The target is the fungal ribosomal protein L35Ae: MGSTRLYSKGRVLGHKRAKRNTRPNTSLIQIEGVGSKEDAQFYLGKRVAFVYRAKKEVQGSKVRVIWGRVTRPHGSGGVVKSKFRSNLPPRAFGASVRIMLYPSNI

The starting binder is a helical miniprotein of 79 residues: SEQRKKELIAFIREMREELLEMGDASSAVYMSFLDFFKEVAKQLGLEEDEEVQEELEEFEEAAEEAEEAEEAAAAAAHQ

Predicted structure:
């Protein structure tokens, strides 16, 4: 089902806690299959998509997408910081995202 | 490369099928992915590839169907 090589899966671990907690649209993502900071480096700048089903319909649609980008590695275990275009909903914690391998800055 | 072409076609198709299975994705959701896929096709040099274009057209068709469903739902809500 996900045999394509154009994206990797990740999981939302939580928001990045800044000193003043002023960055709620920055989230921590554990990239599946990535266990080191060195391997996480590959994903910097990649787009992230979070697709989810909201409870409230807007014009007959409950499906939403929030796009973001990987900004920096976090720690040494394959976690990255990502900044999203809008705040992820509370139900996003623990949910899957796709990290897009293209477009690439090669 | 031909490997990346096959991967792109599979990804476009996979996302179209997933959004259709979810059942009420808006045209805006489809269009944001369509725009993304067009960018990927451009970087990979596949903008003019017939097979990639066919998949992009099917994706765009799904977006149009979603827009029609939105319009129908809005009309029903006002009746």
């Amino acid at each position: 089902m996900g045999s394509t090589r154009l994206y990797s899966k990740g999981r939302v671990l939580g928001h990045k806690r800044a000193k003043r907690n002023t960055r709620p649209n920055t989230s921590l993502i554990q990239i599946e299959g990535v266990g080191s900071k060195e391997d996480a480096q590959f994903y910097l700048g990649k787009r992230v998509a979070f697709v989810y089903r909201a409870k409230k319909e807007v014009q007959g649609s409950k499906v939403r997408v929030i796009w973001g980008r990987v900004t920096r590695p976090h720690g040494s275990g394959g976690v990255v910081k990502s900044k999203f275009r809008s705040n992820l909903p509370p139900r996003a914690f623990g949910a899957s995202v796709r990290i897009m391998l293209y477009p690439s800055n090669i | 490369s031909e490997q990346r072409k096959k991967e792109l076609i599979a990804f476009i198709r996979e996302m179209r099928e997933e959004l259709l299975e979810m059942g009420d994705a808006s045209s805006a959701v489809y269009m944001s992915f369509l725009d993304f896929f067009k960018e990927v096709a451009k970087q990979l040099g596949l903008e003019e590839d017939e097979e990639v274009q066919e998949e992009l057209e099917e994706f765009e068709e799904a977006a149009e169907e979603a827009e029609e469903a939105e319009e129908a739902a809005a009309a029903a809500a006002h009746q």

The site spans a group of target strands and nearby loops. Val51, Val63, Val65, Trp67 and Met100 provide a nonpolar surface, extended by Leu6, Tyr7, Tyr102 and Pro103, while Arg47, Arg53 and Arg98 supply positive charge. The binder meets this surface with its first two helices and the loop between them.

All structures here, and every gain, loss or lack of change, are computed estimates rather than measurements. Each design is compared with the parent sequence, meaning the best one so far, and every swap is in the binder.

## Design 1: Glu39Arg

Glu39Arg is predicted to be damaging. In the parent sequence, Glu39 on helix 2 forms a salt bridge with target Arg47. The variant cannot be placed reliably on the target, so its contacts are unknown, but reversing the charge plausibly turns an attraction into a repulsion.

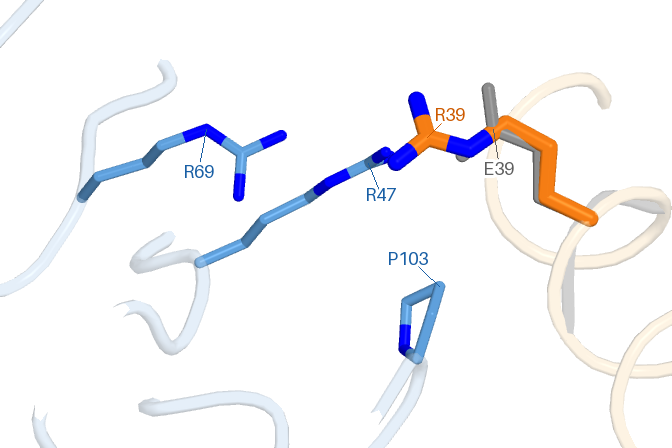
Glu39Arg is laid onto the parent's pose near target Arg47, Arg69 and Pro103, with the old side chain gray, the new one orange and target residues blue. These views use one predicted model apiece and draw its polar contacts as dashes; the text counts only contacts that most of the models share.

## Design 2: Glu7Lys + Val40Phe

With Glu7Lys + Val40Phe, computed binding goes down. Glu7 on helix 1 originally rests against target Arg5 and Leu6, and Val40 on helix 2 against target Tyr102. Lysine may be unwelcome beside an arginine, and phenylalanine may be too bulky, but the model gives no dependable arrangement and the two effects cannot be separated.

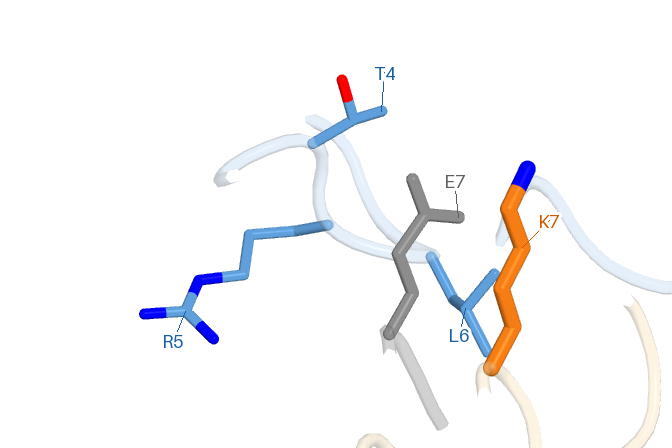
Glu7Lys is shown with target Thr4, Arg5 and Leu6.

## Design 3: Glu39Val + Leu44Ile

The helix 2 pair Glu39Val + Leu44Ile underperforms in silico. Valine cannot keep the salt bridge to target Arg47, and isoleucine moves the branch point of a side chain that leans on target Tyr102. The new contacts are uncertain. Losing the acid would fit Design 1, although either swap could be responsible.

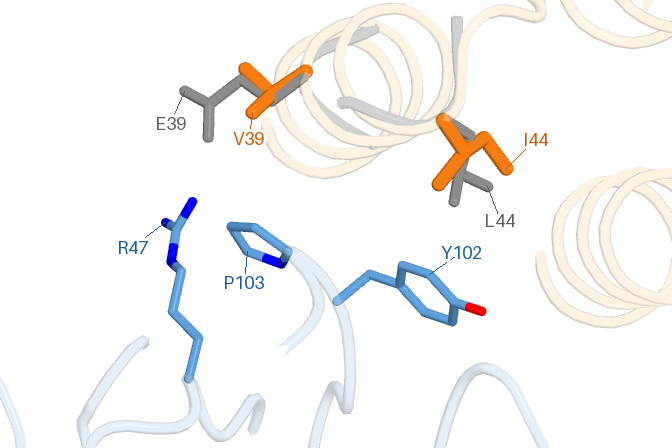
Leu44Ile and Glu39Val appear beside target Arg47, Tyr102 and Pro103.

## Design 4: Gln43Leu

Computed binding goes down with Gln43Leu. Late in helix 2, Gln43 touches target Pro103 and Ser104 and hydrogen-bonds to the latter's backbone. Leucine has a similar size but no polar group. The missing bond is a reasonable explanation, though there is no trustworthy pose to check it against.

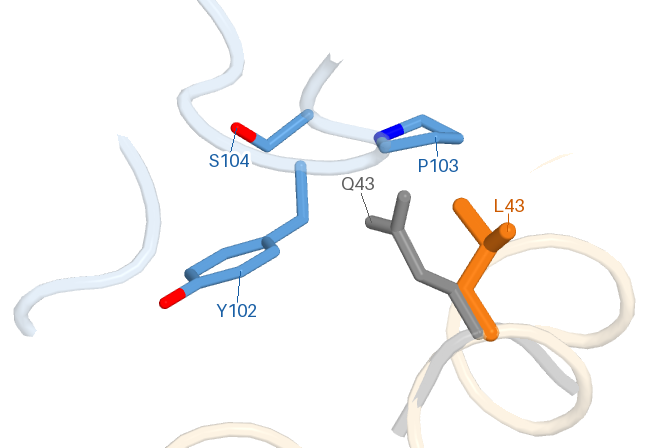
Gln43Leu is overlaid on the parent's pose next to target Tyr102, Pro103 and Ser104.

## Design 5: Phe11Leu

Phe11Leu is predicted to be damaging. From helix 1, the Phe11 ring lies among target Leu6, Tyr7, Arg98 and Met100, linking segments far apart in the target's sequence. Where the leucine sits is unresolved, but a smaller side chain without a flat face probably covers this patch less well.

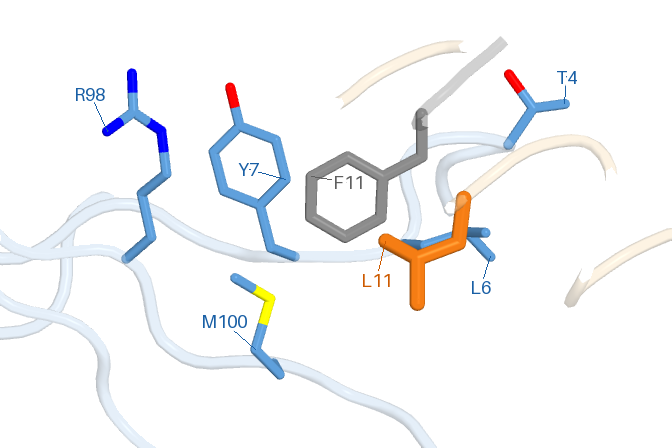
Phe11Leu is drawn among target Thr4, Leu6, Tyr7, Arg98 and Met100.

## Design 6: Glu18Asp

Glu18Asp underperforms the parent sequence in silico. Glu18 on helix 1 makes a salt bridge with target Arg98. Aspartate keeps the charge but is one methylene shorter, which suggests that reach matters here. The variant's geometry is too uncertain to confirm this.

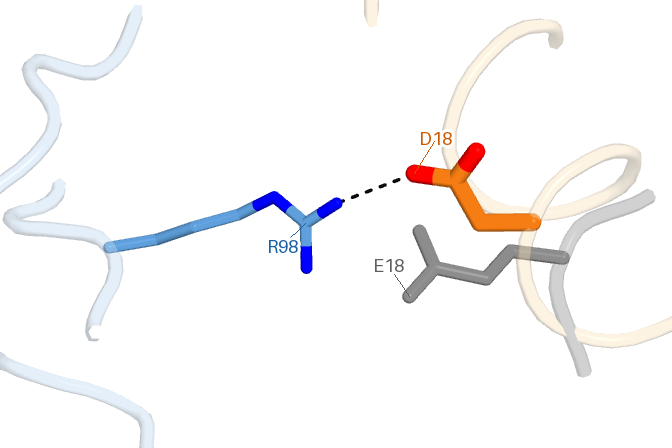
Glu18Asp is shown with target Arg98.

## Design 7: Val29Ile

When Val29Ile is introduced, computed binding goes down. Val29, early in helix 2, sits against target Val65. Isoleucine adds just one carbon, which could be enough to crowd a snug nonpolar contact, although no reliable model of the new complex emerges.

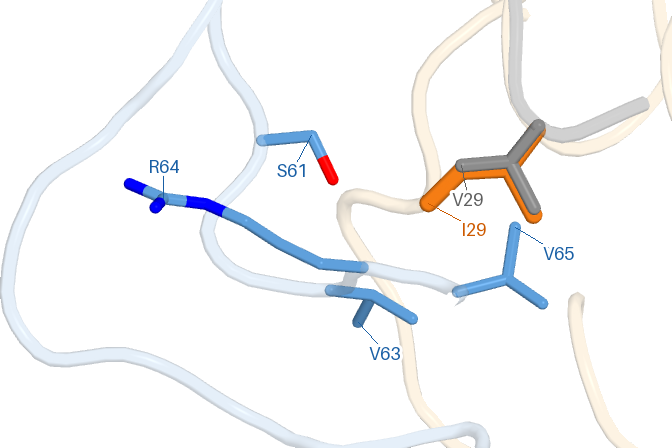
Val29Ile appears with target Ser61, Val63, Arg64 and Val65.

## Design 8: Asp24Arg

Asp24Arg is predicted to be strongly advantageous. In the binder's loop, Asp24 has mixed surroundings: it forms a salt bridge with target Arg53 but lies near the like charge of target Glu57. Arginine has neither interaction and retains the backbone hydrogen bond to target Ser61. Elsewhere, binder Met22 gains contact with target Tyr52, while binder Phe36 loses target Tyr102.

Since arginine forms no new salt bridge, the benefit may come from removing the acid near Glu57. This design becomes the parent sequence.

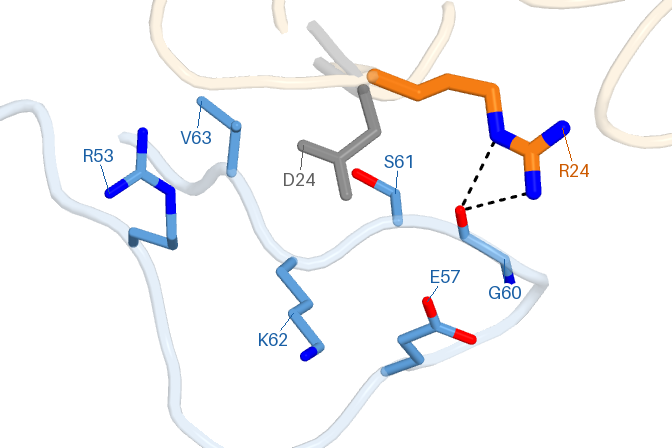
Asp24Arg is shown near target Arg53, Glu57, Ser61 and Val63.

## Design 9: Val29Phe + Phe36Ile

Val29Phe + Phe36Ile underperforms by a wide margin in silico. In the parent's helix 2, Val29 touches target Arg64 and Val65, and Phe36 spreads across target Arg47, Trp67, Met100 and Pro103. The swaps may overfill the first site and underfill the second, but the binding mode is undetermined and neither change is tested alone.

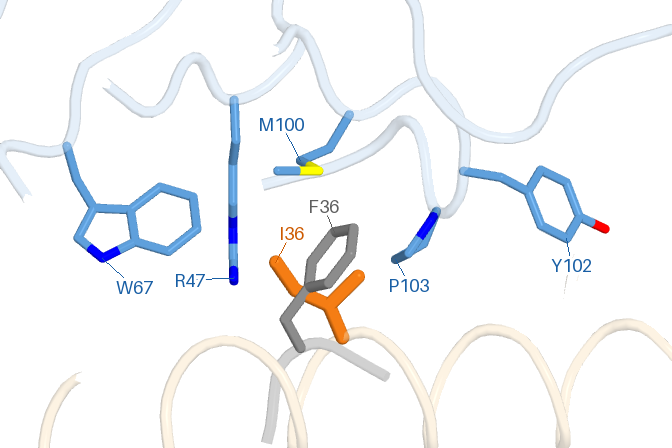
Phe36Ile is drawn with target Arg47, Trp67, Met100, Tyr102 and Pro103.

## Design 10: Arg24Gly

With Arg24Gly, computed binding goes up. The hydrogen bond to target Ser61 survives, since it uses the binder's backbone. Binder Ser26 loses its own backbone bond to that serine, and binder Val29 no longer touches target Arg64, so the contacts do not explain the gain.

Glycine may let the loop turn with less strain. That both arginine and glycine improve on aspartate also suggests that shedding the acid matters more than adding positive charge. Gly24 is carried forward.

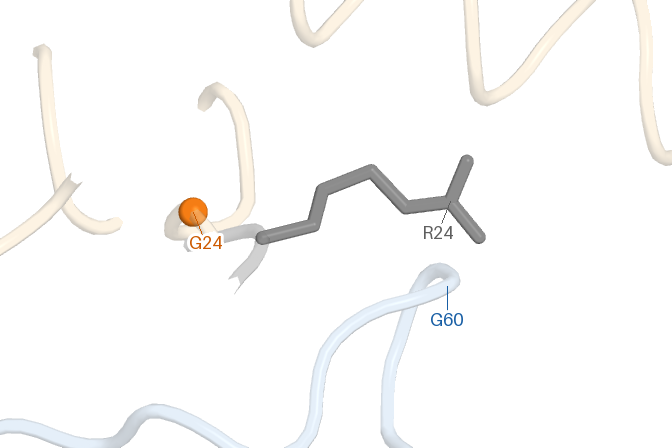
Arg24Gly is shown beside target Gly60.

## Design 11: Arg4Leu + Phe36Asn

Arg4Leu + Phe36Asn is predicted to be severely damaging. Near the start of helix 1, Arg4 touches and hydrogen-bonds to target Tyr102, whereas leucine meets only target Thr4. Binder Asn36 hydrogen-bonds to target Arg47 and still touches Trp67, but gives up the target's Met100 and Pro103. Binder Phe33 picks up target Ala49.

The new hydrogen bond may be poor compensation for a broad aromatic contact, though the loss at position 4 could also contribute.

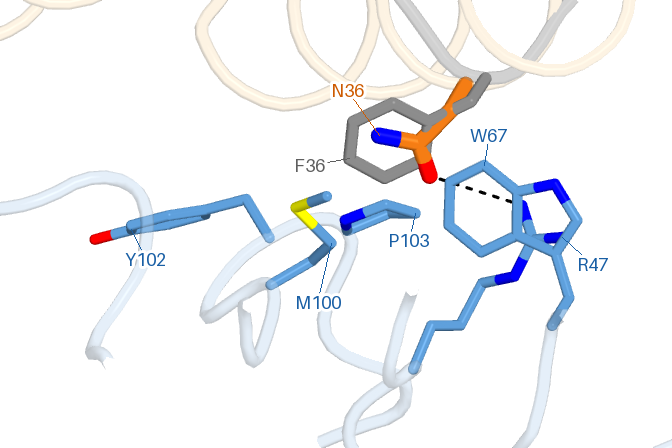
Phe36Asn appears among target Arg47, Trp67, Met100, Tyr102 and Pro103.

## Design 12: Glu18Met + Glu39Asn

Computed binding goes down sharply with Glu18Met + Glu39Asn. These neutral replacements remove the acids that pair with target Arg98 and Arg47, respectively, and the binder has no clear placement. The cost cannot be divided between them, but it agrees with the earlier single swaps at both positions.

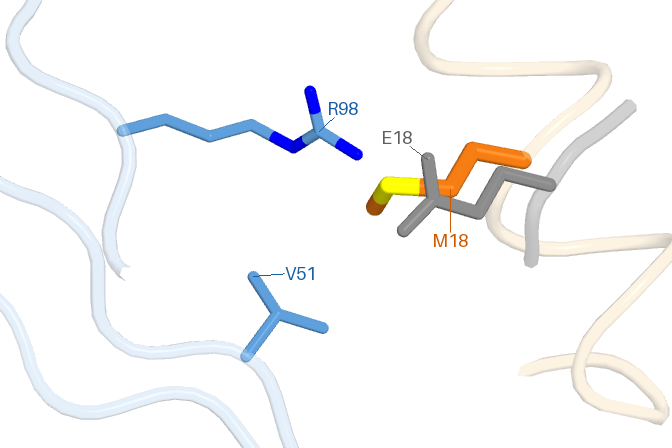
Glu18Met is shown with target Val51 and Arg98.

## Design 13: Arg4Phe + Ala28Glu

Arg4Phe + Ala28Glu outperforms the parent sequence in silico. Phe4 gives up arginine's hydrogen bond to target Tyr102 but stays against that ring and also reaches target Thr4 and Leu6. Position 28 on helix 2 only grazes target Gln59, whether it is alanine or glutamate, and binder Ser26 now contacts that glutamine too.

Broader packing by Phe4 is an appealing explanation, but Glu28 could help through longer-range attraction to a basic site. Neither swap is isolated, and both enter the parent sequence.

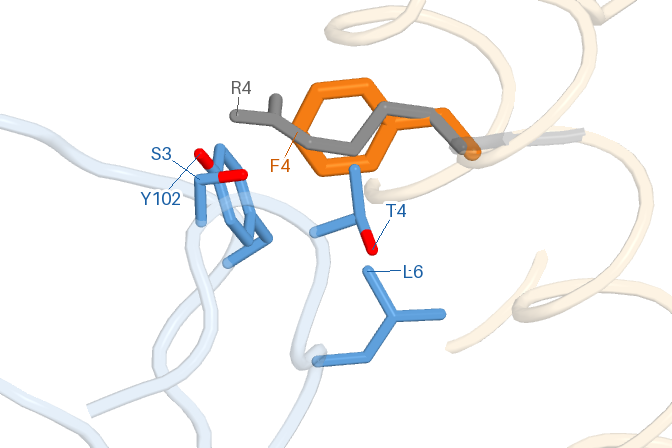
Arg4Phe is drawn with target Ser3, Thr4, Leu6 and Tyr102.

## Design 14: Phe11Ile

Phe11Ile is predicted to be highly damaging. Isoleucine keeps contact with target Tyr7 but loses Leu6, Arg98 and Met100. Around it, binder Glu7 shifts from target Thr4 to Arg5, and binder Phe36 and Glu39 gain target Tyr102 and Pro103, respectively. These adjustments apparently cannot replace the ring's coverage, in line with the leucine result in Design 5.

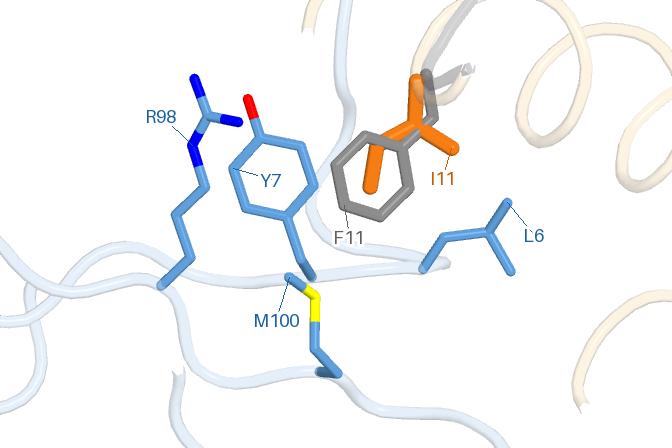
Phe11Ile is shown among target Leu6, Tyr7, Arg98 and Met100.

## Design 15: Phe11Tyr + Glu70Asn

In silico, Phe11Tyr + Glu70Asn greatly underperforms. Tyr11 touches the same target residues as phenylalanine. On helix 3, Asn70 keeps glutamate's contact with target Gln59 and adds a hydrogen bond to the backbone of target Gly60, while binder Phe36 gains target Arg47.

Nothing in these contacts accounts for the drop. Burying a tyrosine hydroxyl without a partner can be costly, but the lost charge at position 70 is also a candidate.

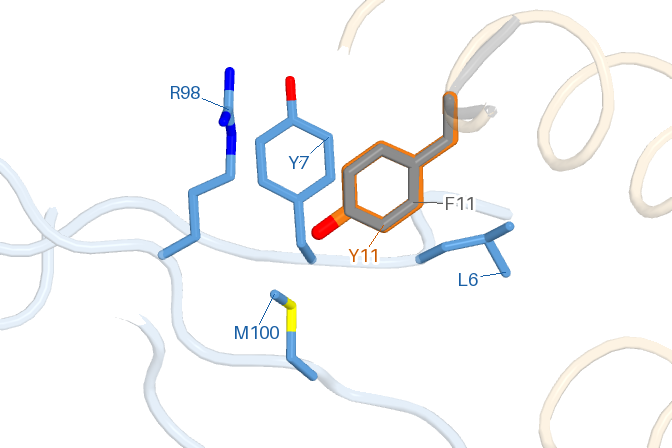
Phe11Tyr appears with target Leu6, Tyr7, Arg98 and Met100.

## Design 16: Val40Met

Val40Met is predicted to be tolerated, leaving computed binding about level. Valine touches target Tyr102 and Pro103, and the longer, flexible methionine keeps the tyrosine while trading the proline for target Leu6. Binder Phe36 gains target Arg47, and binder Glu7 loses target Thr4. The exchanges seem to cancel, and the parent sequence keeps Val40.

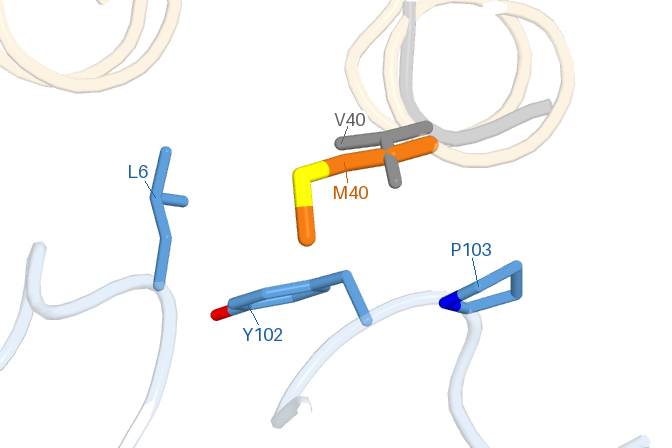
Val40Met is shown beside target Leu6, Tyr102 and Pro103.

## What the target wants

The best overall is Design 13, which carries Arg4Phe + Asp24Gly + Ala28Glu and far outperforms the starting binder in silico: SEQFKKELIAFIREMREELLEMGGASSEVYMSFLDFFKEVAKQLGLEEDEEVQEELEEFEEAAEEAEEAEEAAAAAAHQ

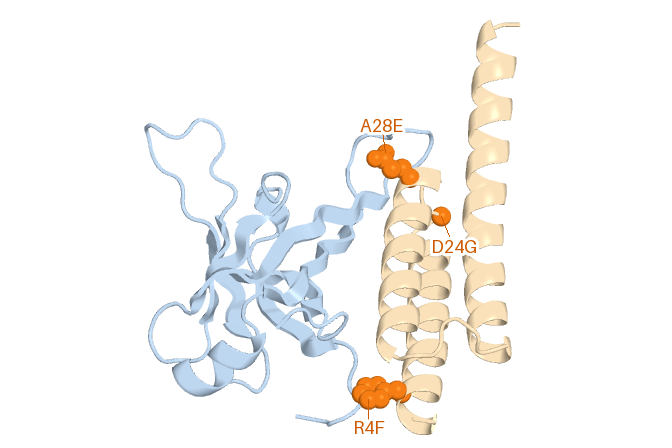
The whole final complex has the target in pale blue and the binder in pale orange, with the changed side chains at positions 4, 24 and 28 as orange spheres.

The predictions favor a broad nonpolar face with aromatic rings at its key positions. In the confidently modelled final complex, binder Phe11 covers target Leu6, Tyr7, Arg98 and Met100, and binder Phe36 covers target Trp67, Met100 and Pro103. Binder Met22 and Phe33, never varied, lie on the strand valines, as does the compact Val29. Binder Phe4 extends the face toward target Tyr102, though its predicted benefit is seen only together with Glu28. Position 40 accepts valine or methionine.

Around this face, the predictions favor glutamates at binder positions 18 and 39, opposite target Arg98 and Arg47, and glutamine at 43 for the backbone of target Ser104. Binder position 24 bonds to target Ser61 through its backbone, and glycine is the best residue tried there.

They argue against aspartate at 24 near target Glu57, leucine or isoleucine at 11, extra bulk at 29, a shorter acid at 18, a reversed charge at 39 and a nonpolar replacement at 43. Removing the ring at 36 also looks risky, although that evidence comes only from paired swaps.